The target was a NUDIX hydrolase from Chitinophagaceae.

Target sequence: MALFNVRVYGIMINAKREVLVMDEYIRGGYYTKFPGGGLEFGEGTLECMVREWQEELRQEIEVLEHIYTTDFFQISAFDNVTQIISIYYLVKARSPFVAKVSDQPFDFEVPAGVTEVEGARWIPWEQFSADVITLPIDKVVADLVKVKYAGYDTAGH

Starting minibinder sequence: MSAYDDEGLTAEELQRLTRRALDDLLDMQRRILARGGGRLSDEEKAELARRQQRVFDLQQRLIAAWKRERAARQ

A model of the two together, with the target as the first chain:
């Protein structure tokens, strides 16, 4: 029987026009993804966003608008039977950003026996593109974001 | 120190190949939508999955090349 997995991600662009990503090592593979994760039964997509950002970054956020929902067939690279639906929101910080960040991709060591490592990174707008994002659906979103928010003003006051 | 992968490609070359693979995937999606309907055949689903996998595999090679280039500069 075919199954669906719903994943929810946030796009955050700071006042310096940098885009937040997560560099992840998962069981031998490297991924640059937007912060987020799997929708759990019993929560809505906004609750999922708040939970995932708290878990990954200890970051309070406000969801500003929907950006994109997967609009073509995407199959899970992990099991080849689960169809993936990914949902992307524009978000902004509701508290000062304090998570540890790096200036370089995958700027961490993978100790022996560790199966997962992650680190946050801000990508300057001029360097942000599909080329620096790992999964095909996230590459589509990177190109969309680059066009849609080219003039986006993130300066608060 | 060499910045090439096992196939003799630089990060810049891998980046171009990865972009091409992404474009090939999206071209197929556009053609499917333009035909005006119908369920995807098993052959079409398999081909879409293969094109998605190719983008991912090339990206892994690209990431490995970036890591080698960074190490070589240090």
């Amino acid at each position: 029987m075919a199954l669906f997995n719903v994943r929810v991600y946030g796009i955050m662009i700071n006042a310096k026009r940098e885009v937040l990503v997560m560099d992840e090592y998962i069981r031998g593979g490297y991924y640059t993804k937007f912060p987020g994760g799997g929708l759990e039964f019993g929560e809505g997509t906004l609750e999922c966003m708040v939970r995932e950002w708290q878990e990954e970054l200890r970051q309070e956020i406000e969801v500003l608008e929907h950006i994109y929902t997967t609009d073509f067939f995407q199959i899970s690279a992990f099991d080849n039977v689960t169809q993936i639906i990914s949902i992307y929101y524009l978000v902004k910080a509701r508290s000062p950003f304090v998570a540890k960040v790096s200036d370089q991709p995958f700027d961490f060591e993978v100790p022996a026996g560790v199966t997962e490592v992650e680190g946050a990174r801000w990508i300057p707008w001029e360097q942000f593109s599909a080329d620096v994002i790992t999964l095909p659906i996230d590459k589509v979103v990177a190109d969309l974001v680059k066009v849609k928010y080219a003039g986006y003003d993130t300066a608060g006051h | 120190m060499s910045a090439y992968d096992d196939e003799g490609l630089t990060a810049e070359e891998l980046q171009r190949l990865t972009r091409r693979a992404l474009d090939d995937l999206l071209d197929m999606q556009r053609r499917i939508l333009a035909r005006g309907g119908g369920r995807l055949s098993d052959e079409e689903k398999a081909e879409l999955a293969r094109r998605q996998q190719r983008v991912f595999d090339l990206q892994q090679r690209l990431i490995a090349a970036w890591k080698r280039e960074r190490a070589a500069r240090q």

All structures and changes in binding described here came from computation, not from experiment.

The first candidate changed Q to N at position 60, in the binder's second helix, and predicted affinity fell. Q60 had lain against target Y30 and hydrogen-bonded to its backbone, whereas N60 only grazed that residue. Asparagine has the same amide group on a side chain one carbon shorter, so it probably lacked the reach to make the bond. The starting design remained the reference, the best design so far and the basis for the next substitution.

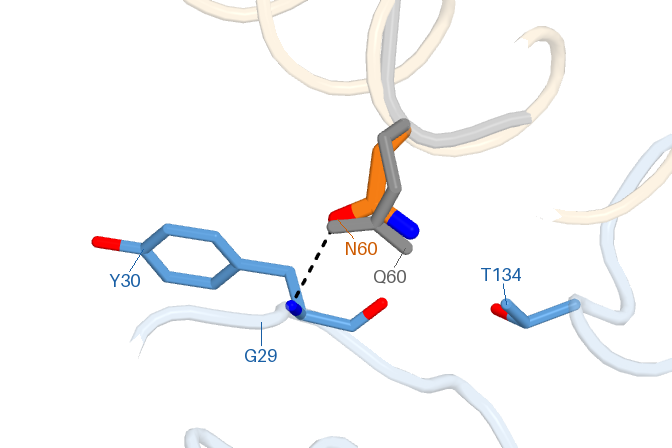
Q to N at binder position 60 near target G29, Y30 and T134, with the old side chain in gray, the new one in orange and target residues in blue. Here and below, any dashes link polar atoms that lie close in one sampled model; only those that persist from model to model count as bonds in the text.

Substituting W to R at position 66, further along the second helix, was predicted to boost binding. The tryptophan had rested on target V132. Arginine instead formed a hydrogen bond to the backbone of target D131, and binder R70 gained a packing contact with target P105. A long, flexible hydrogen-bond donor may suit this stretch of target backbone better than a bulky ring. This candidate became the reference, and R66 was carried forward.

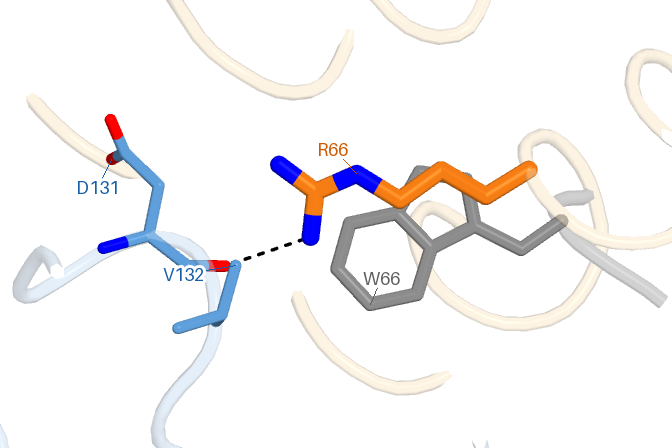
W to R at binder position 66, beside target D131 and V132.

With Q to L at position 59, also in the second helix, predicted binding was much weaker. Q59 had hydrogen-bonded to the backbone of target D131 and to target K139 while lying against T134. The leucine candidate could not be placed reliably on the target, so its contacts were unknown. Leucine is similar in size but has no polar group, and the loss of the amide's bonds was the likely cause. Q59 was retained.

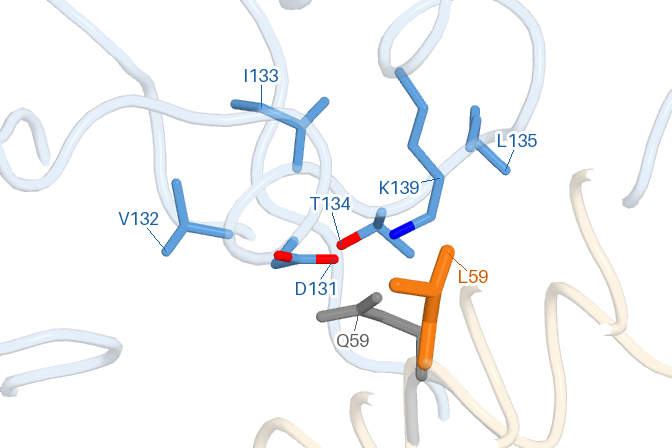
Q to L at binder position 59, with the candidate laid onto the earlier design's pose among target D131, V132, I133, T134, L135 and K139.

Changing M to L at position 28, in the first helix, left predicted affinity about the same. Neither residue made a consistent contact with the target. Both are hydrophobic and sit well in helices, so the exchange probably asked little of the binder's fold. The reference kept M28.

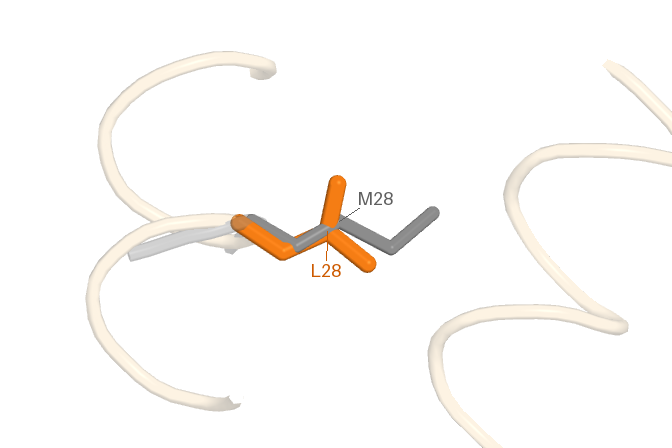
M to L at binder position 28, with no target residue close enough to be drawn.

The candidate with Q to A at position 60 was expected to be a far weaker binder. Alanine lost both the hydrogen bond and the packing with target Y30 and found no other partner. Elsewhere, binder L22 and L25 lost contact with target P136, although binder Q59 gained packing against target K139. Together with the asparagine result, this suggested that Q60 helped seat the binder beyond its own immediate contact. The substitution was discarded.

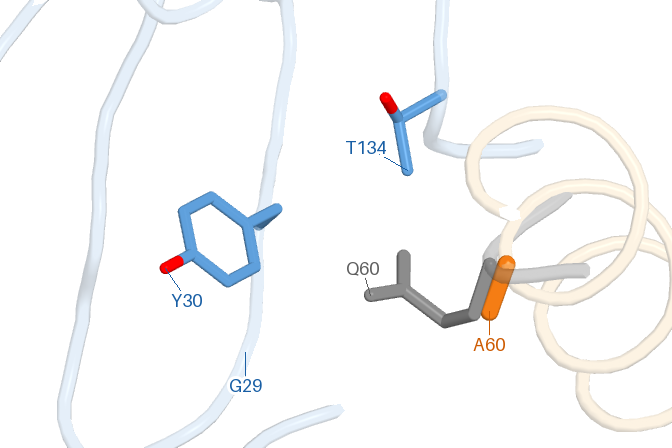
Q to A at binder position 60, near target G29, Y30 and T134.

Predicted affinity fell sharply with Q to R at position 60. No dependable bound arrangement emerged, so nothing could be said about what replaced the glutamine's contacts with target Y30. Arginine has ample reach and can donate hydrogen bonds, but it is larger and charged. The site therefore appeared to need a particular length and polar group, and Q60 stayed.

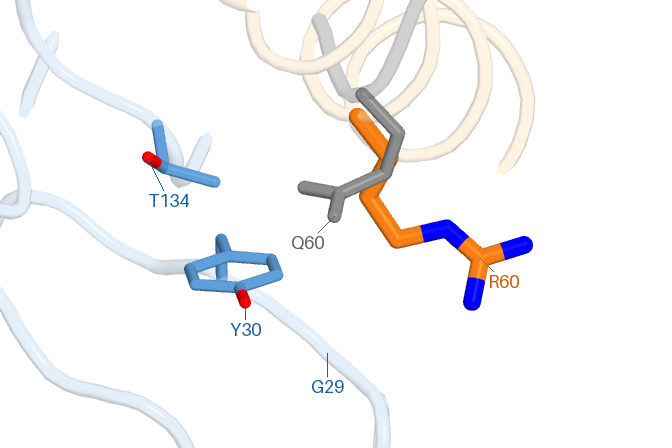
Q to R at binder position 60, shown with target G29, Y30 and T134.

Substituting F to L at position 56, in the second helix, made little difference to predicted binding. In the reference, F56 touched target Y31 and T134. Leucine kept only the Y31 contact, and binder L22 and L25 no longer reached target P136. The aromatic ring thus seemed dispensable, although this smaller hydrophobic side chain brought no advantage. The reference was unchanged.

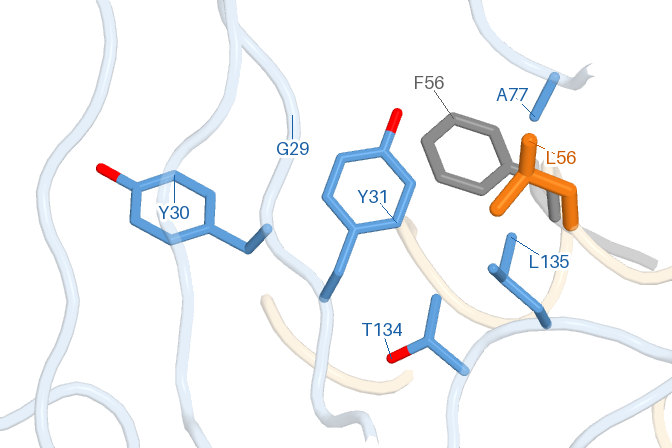
F to L at binder position 56, among target G29, Y30, Y31, A77, T134 and L135.

For F to I at position 56, predicted binding was stronger. Isoleucine exchanged the contacts with target Y31 and T134 for contacts with L135 and P136, and binder Q59 additionally settled against target I133. Leucine has the same atoms and had given no gain, so shape probably mattered more than size or hydrophobicity alone. Isoleucine branches closer to the backbone, which may have fitted it to the nonpolar surface of this target loop. The candidate, carrying I56 and R66, became the reference.

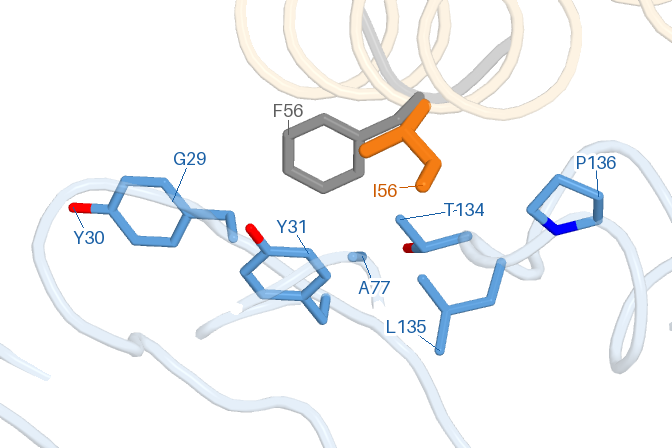
F to I at binder position 56, among target G29, Y30, Y31, A77, T134, L135 and P136.

Predicted affinity held roughly level with L to R at position 33, in the first helix. Leucine had made no lasting contact with the target, whereas arginine formed a salt bridge with target D71 and a hydrogen bond to its backbone. These new contacts did not explain the flat outcome. One possibility is that they repaid only the cost of ordering a flexible side chain and stripping water from the charges. L33 was kept.

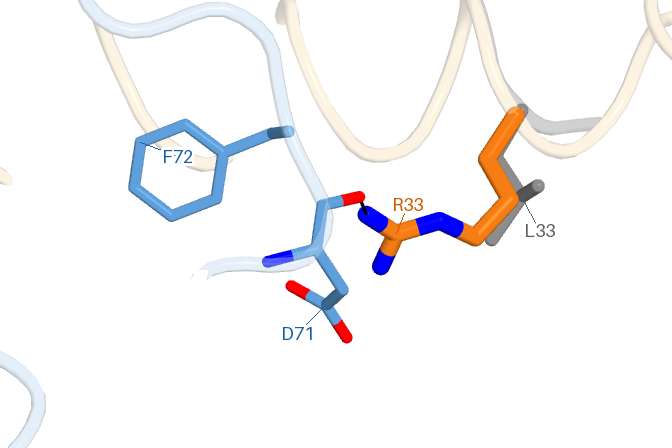
L to R at binder position 33, next to target D71 and F72.

The next candidate changed L to N at position 17, in the first helix, and was expected to bind about as well as the reference. Neither side chain engaged the target consistently, which probably explains why a switch from hydrophobic to polar had so little effect. It was not carried forward.

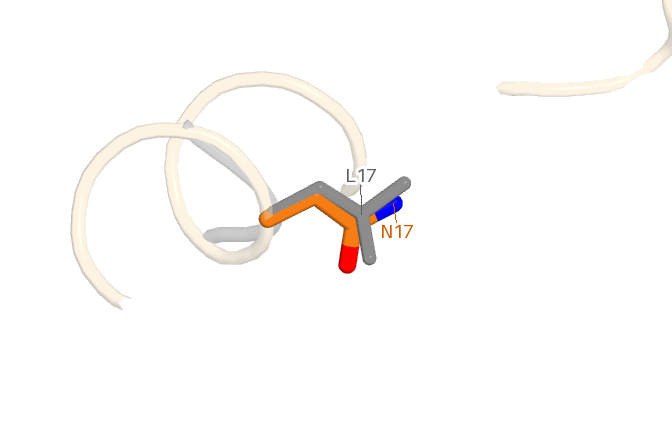
L to N at binder position 17, where no target residue lay near enough to be shown.

With Y to E at position 4, predicted binding was essentially unchanged. This position lay in the loop at the binder's N-terminus, and neither the aromatic ring nor the carboxylate found a regular partner on the target. The reference retained Y4.

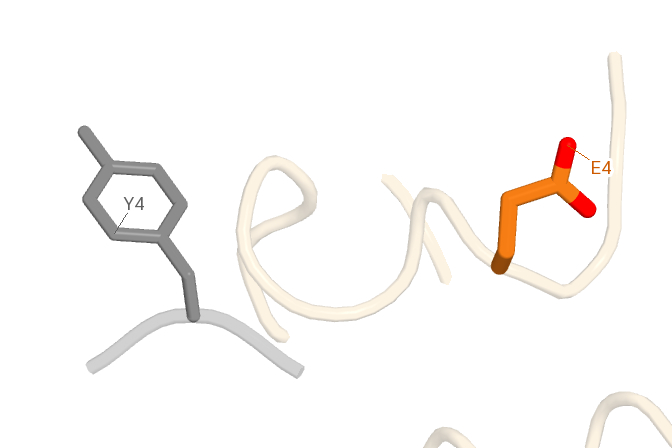
Y to E at binder position 4, with the old binder laid onto the new pose and no target residue close enough to be drawn.

Replacing E with A at position 12, early in the first helix, had no appreciable effect on predicted affinity. Neither residue made a stable target contact. Binder Q52 lost its hydrogen bond to the backbone of target F73, a change with no evident link to position 12 and no apparent cost. E12 remained in place.

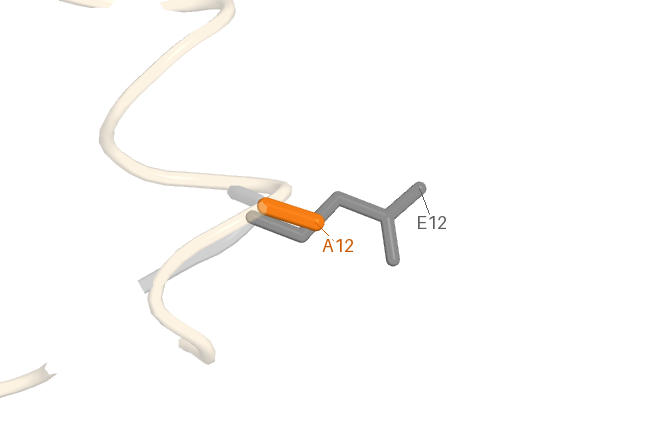
E to A at binder position 12, too far from the target for any of its residues to be drawn.

Substituting Q to E at position 52, in the second helix, gave similar predicted binding. Q52 had hydrogen-bonded to the backbone of target F73 and I75. Glutamate, which lacks the amide's donor group, lost these bonds and lay against target P136, while binder L48 lost contact with target F73. The bonds at position 52 therefore seemed more replaceable than those at positions 59 and 60. The reference kept Q52.

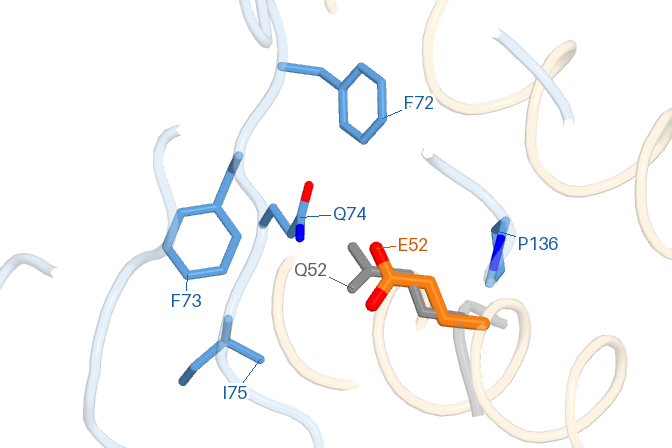
Q to E at binder position 52, near target F72, F73, Q74, I75 and P136.

The substitution L to Y at position 22, in the first helix, neither raised nor lowered predicted affinity appreciably. L22 had leaned on target P136 and K139. Tyrosine lay against K139 and V140, hydrogen-bonded to the backbone of both, and also bonded to target D143. However, binder R19 lost its salt bridge with D143, and binder L26 lost contact with V140. The larger residue appeared to take over its neighbors' partners, so gains and losses may have canceled. L22 was retained.

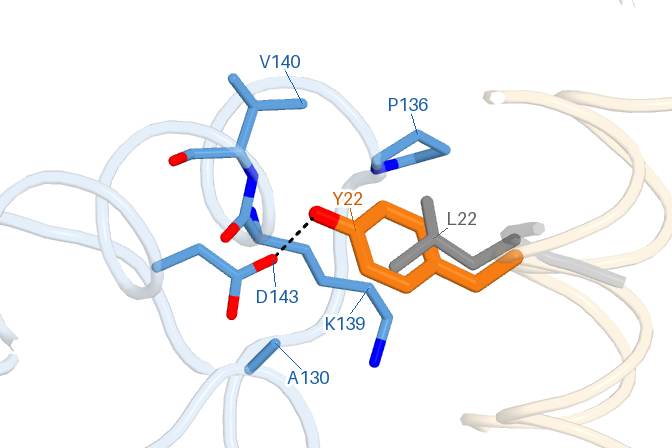
L to Y at binder position 22, facing target A130, P136, K139, V140 and D143.

A candidate with Q to M at position 52 was expected to bind much as the reference did. Methionine gave up the backbone hydrogen bonds to target F73 and I75 and nestled against I75, A77 and P136. Nonpolar contact may have compensated for the lost bonds, consistent with the tolerance seen for glutamate, which also reached P136. The substitution was not adopted.

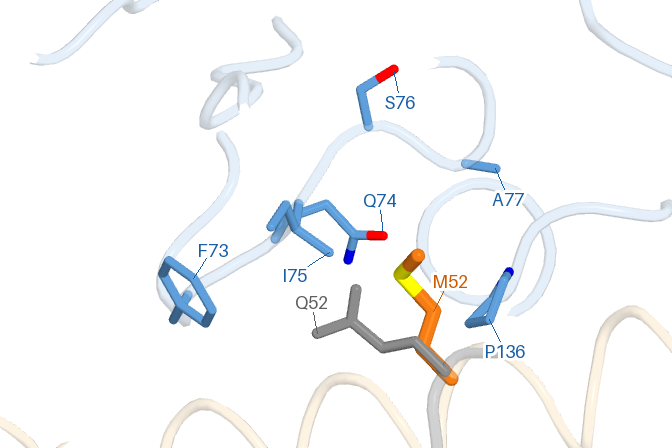
Q to M at binder position 52, near target F73, Q74, I75, S76, A77 and P136.

Predicted binding stayed about level for R to Q at position 70, near the end of the second helix. Arginine had rested against target P105, whereas glutamine hydrogen-bonded to the adjacent Q104. Trading one peripheral contact for another seemed to be an even exchange, with no evident need for the positive charge. R70 stayed in the reference.

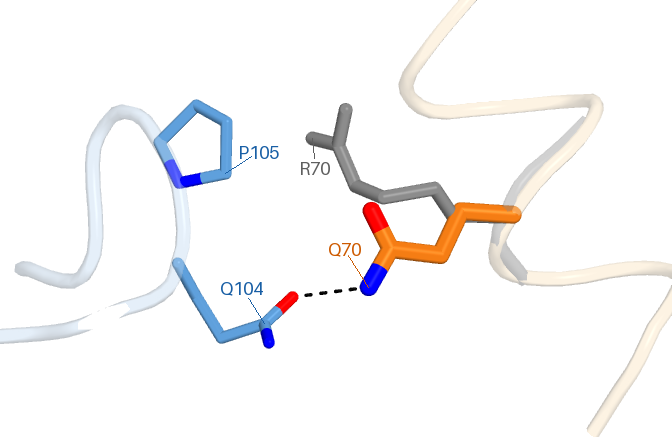
R to Q at binder position 70, beside target Q104 and P105.

Changing L to M at position 40, in the loop between the binder's helices, barely altered predicted affinity. Both side chains lay against target F73. Either flexible or branched hydrophobic groups could apparently cover this aromatic ring, and L40 was kept.

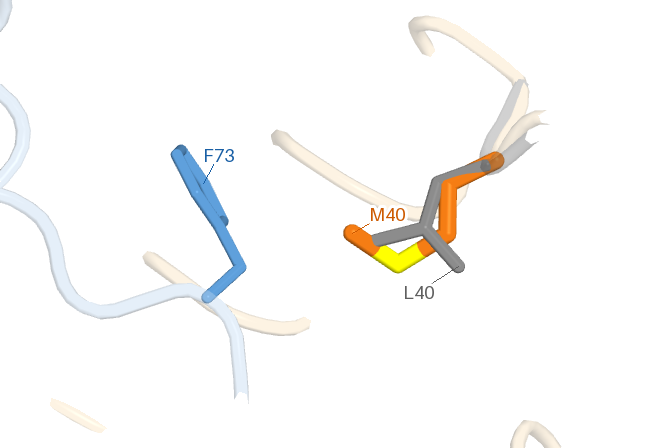
L to M at binder position 40, against target F73.

The substitution Q to R at position 60, now made in the reference containing I56, was predicted to diminish binding greatly. Here Q60 had fitted against target G29 and Y30 and hydrogen-bonded to the Y30 backbone. Arginine lost these contacts and lay against target Y31, and binder Q52 lost its bond to the backbone of target F73. The longer side chain probably could not occupy the glutamine's place, in line with the earlier arginine result. Q60 was again retained.

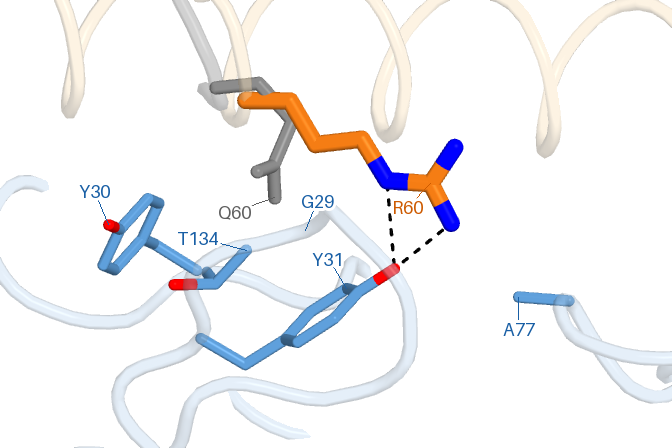
Q to R at binder position 60, among target G29, Y30, Y31, A77 and T134.

With Q to E at position 29, in the first helix, predicted binding was comparable to that of the reference. Both residues rested against target F72. They are nearly identical in shape, so this contact probably depended on the side chain's length more than on its charge. The reference kept Q29.

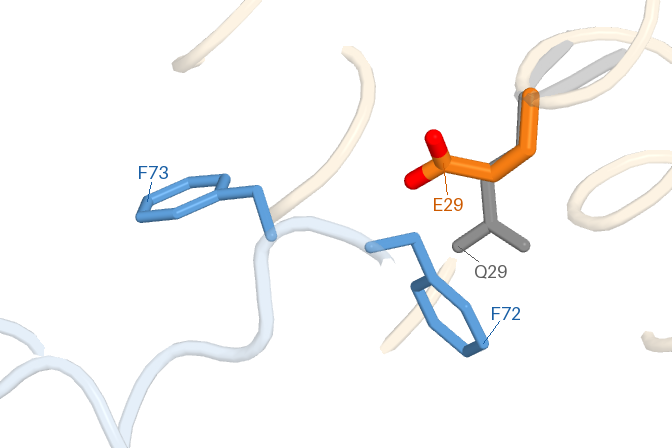
Q to E at binder position 29, near target F72 and F73.

The best design overall differed from the start by F to I at position 56 and W to R at position 66. It was expected to be a much stronger binder than the starting design, and its interface was modeled with confidence.

Final minibinder sequence: MSAYDDEGLTAEELQRLTRRALDDLLDMQRRILARGGGRLSDEEKAELARRQQRVIDLQQRLIAARKRERAARQ

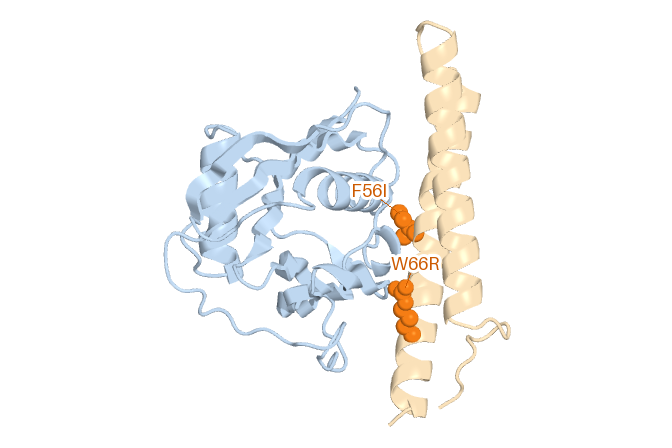
The whole final complex, with the target in pale blue, the binder in pale orange and the side chains that differ from the start as orange spheres.

Overall, the predictions favored a binder whose second helix presented glutamines at positions 59 and 60. Q59 bonded to the backbone of target D131 and to K139, and Q60 fitted against target G29 and Y30 while bonding to the Y30 backbone. Leucine at position 59 and shorter or longer residues at position 60 were the changes to avoid, since each weakened predicted binding. The favored residue at position 56 was isoleucine, a compact hydrophobic side chain set against target L135 and P136. At position 66 it was arginine, able to reach the backbone of target D131.

Around these positions lay a largely hydrophobic surface. Binder L22, L25, L26 and V55 covered target P136, K139 and V140, binder L40, K45 and L48 met target F73, and binder I63 touched target Y30 and F106. Binder Q15 and R19 added polar contacts with target D131 and D143, respectively. Of these binder residues, only L22 and L40 were varied, so the needs of the others remained untested.

Binder positions 22, 29, 40, 52 and 70 accepted the alternatives tried without a predicted gain, as did positions 4, 12, 17 and 28, which did not engage the target. Extra polar contacts from positions 22 and 33 were also of no net benefit. The predictions thus favored preserving the glutamine pair, fitting a nonpolar side chain closely to target L135 and P136, and offering hydrogen bonds to the backbone of target Y30 and D131.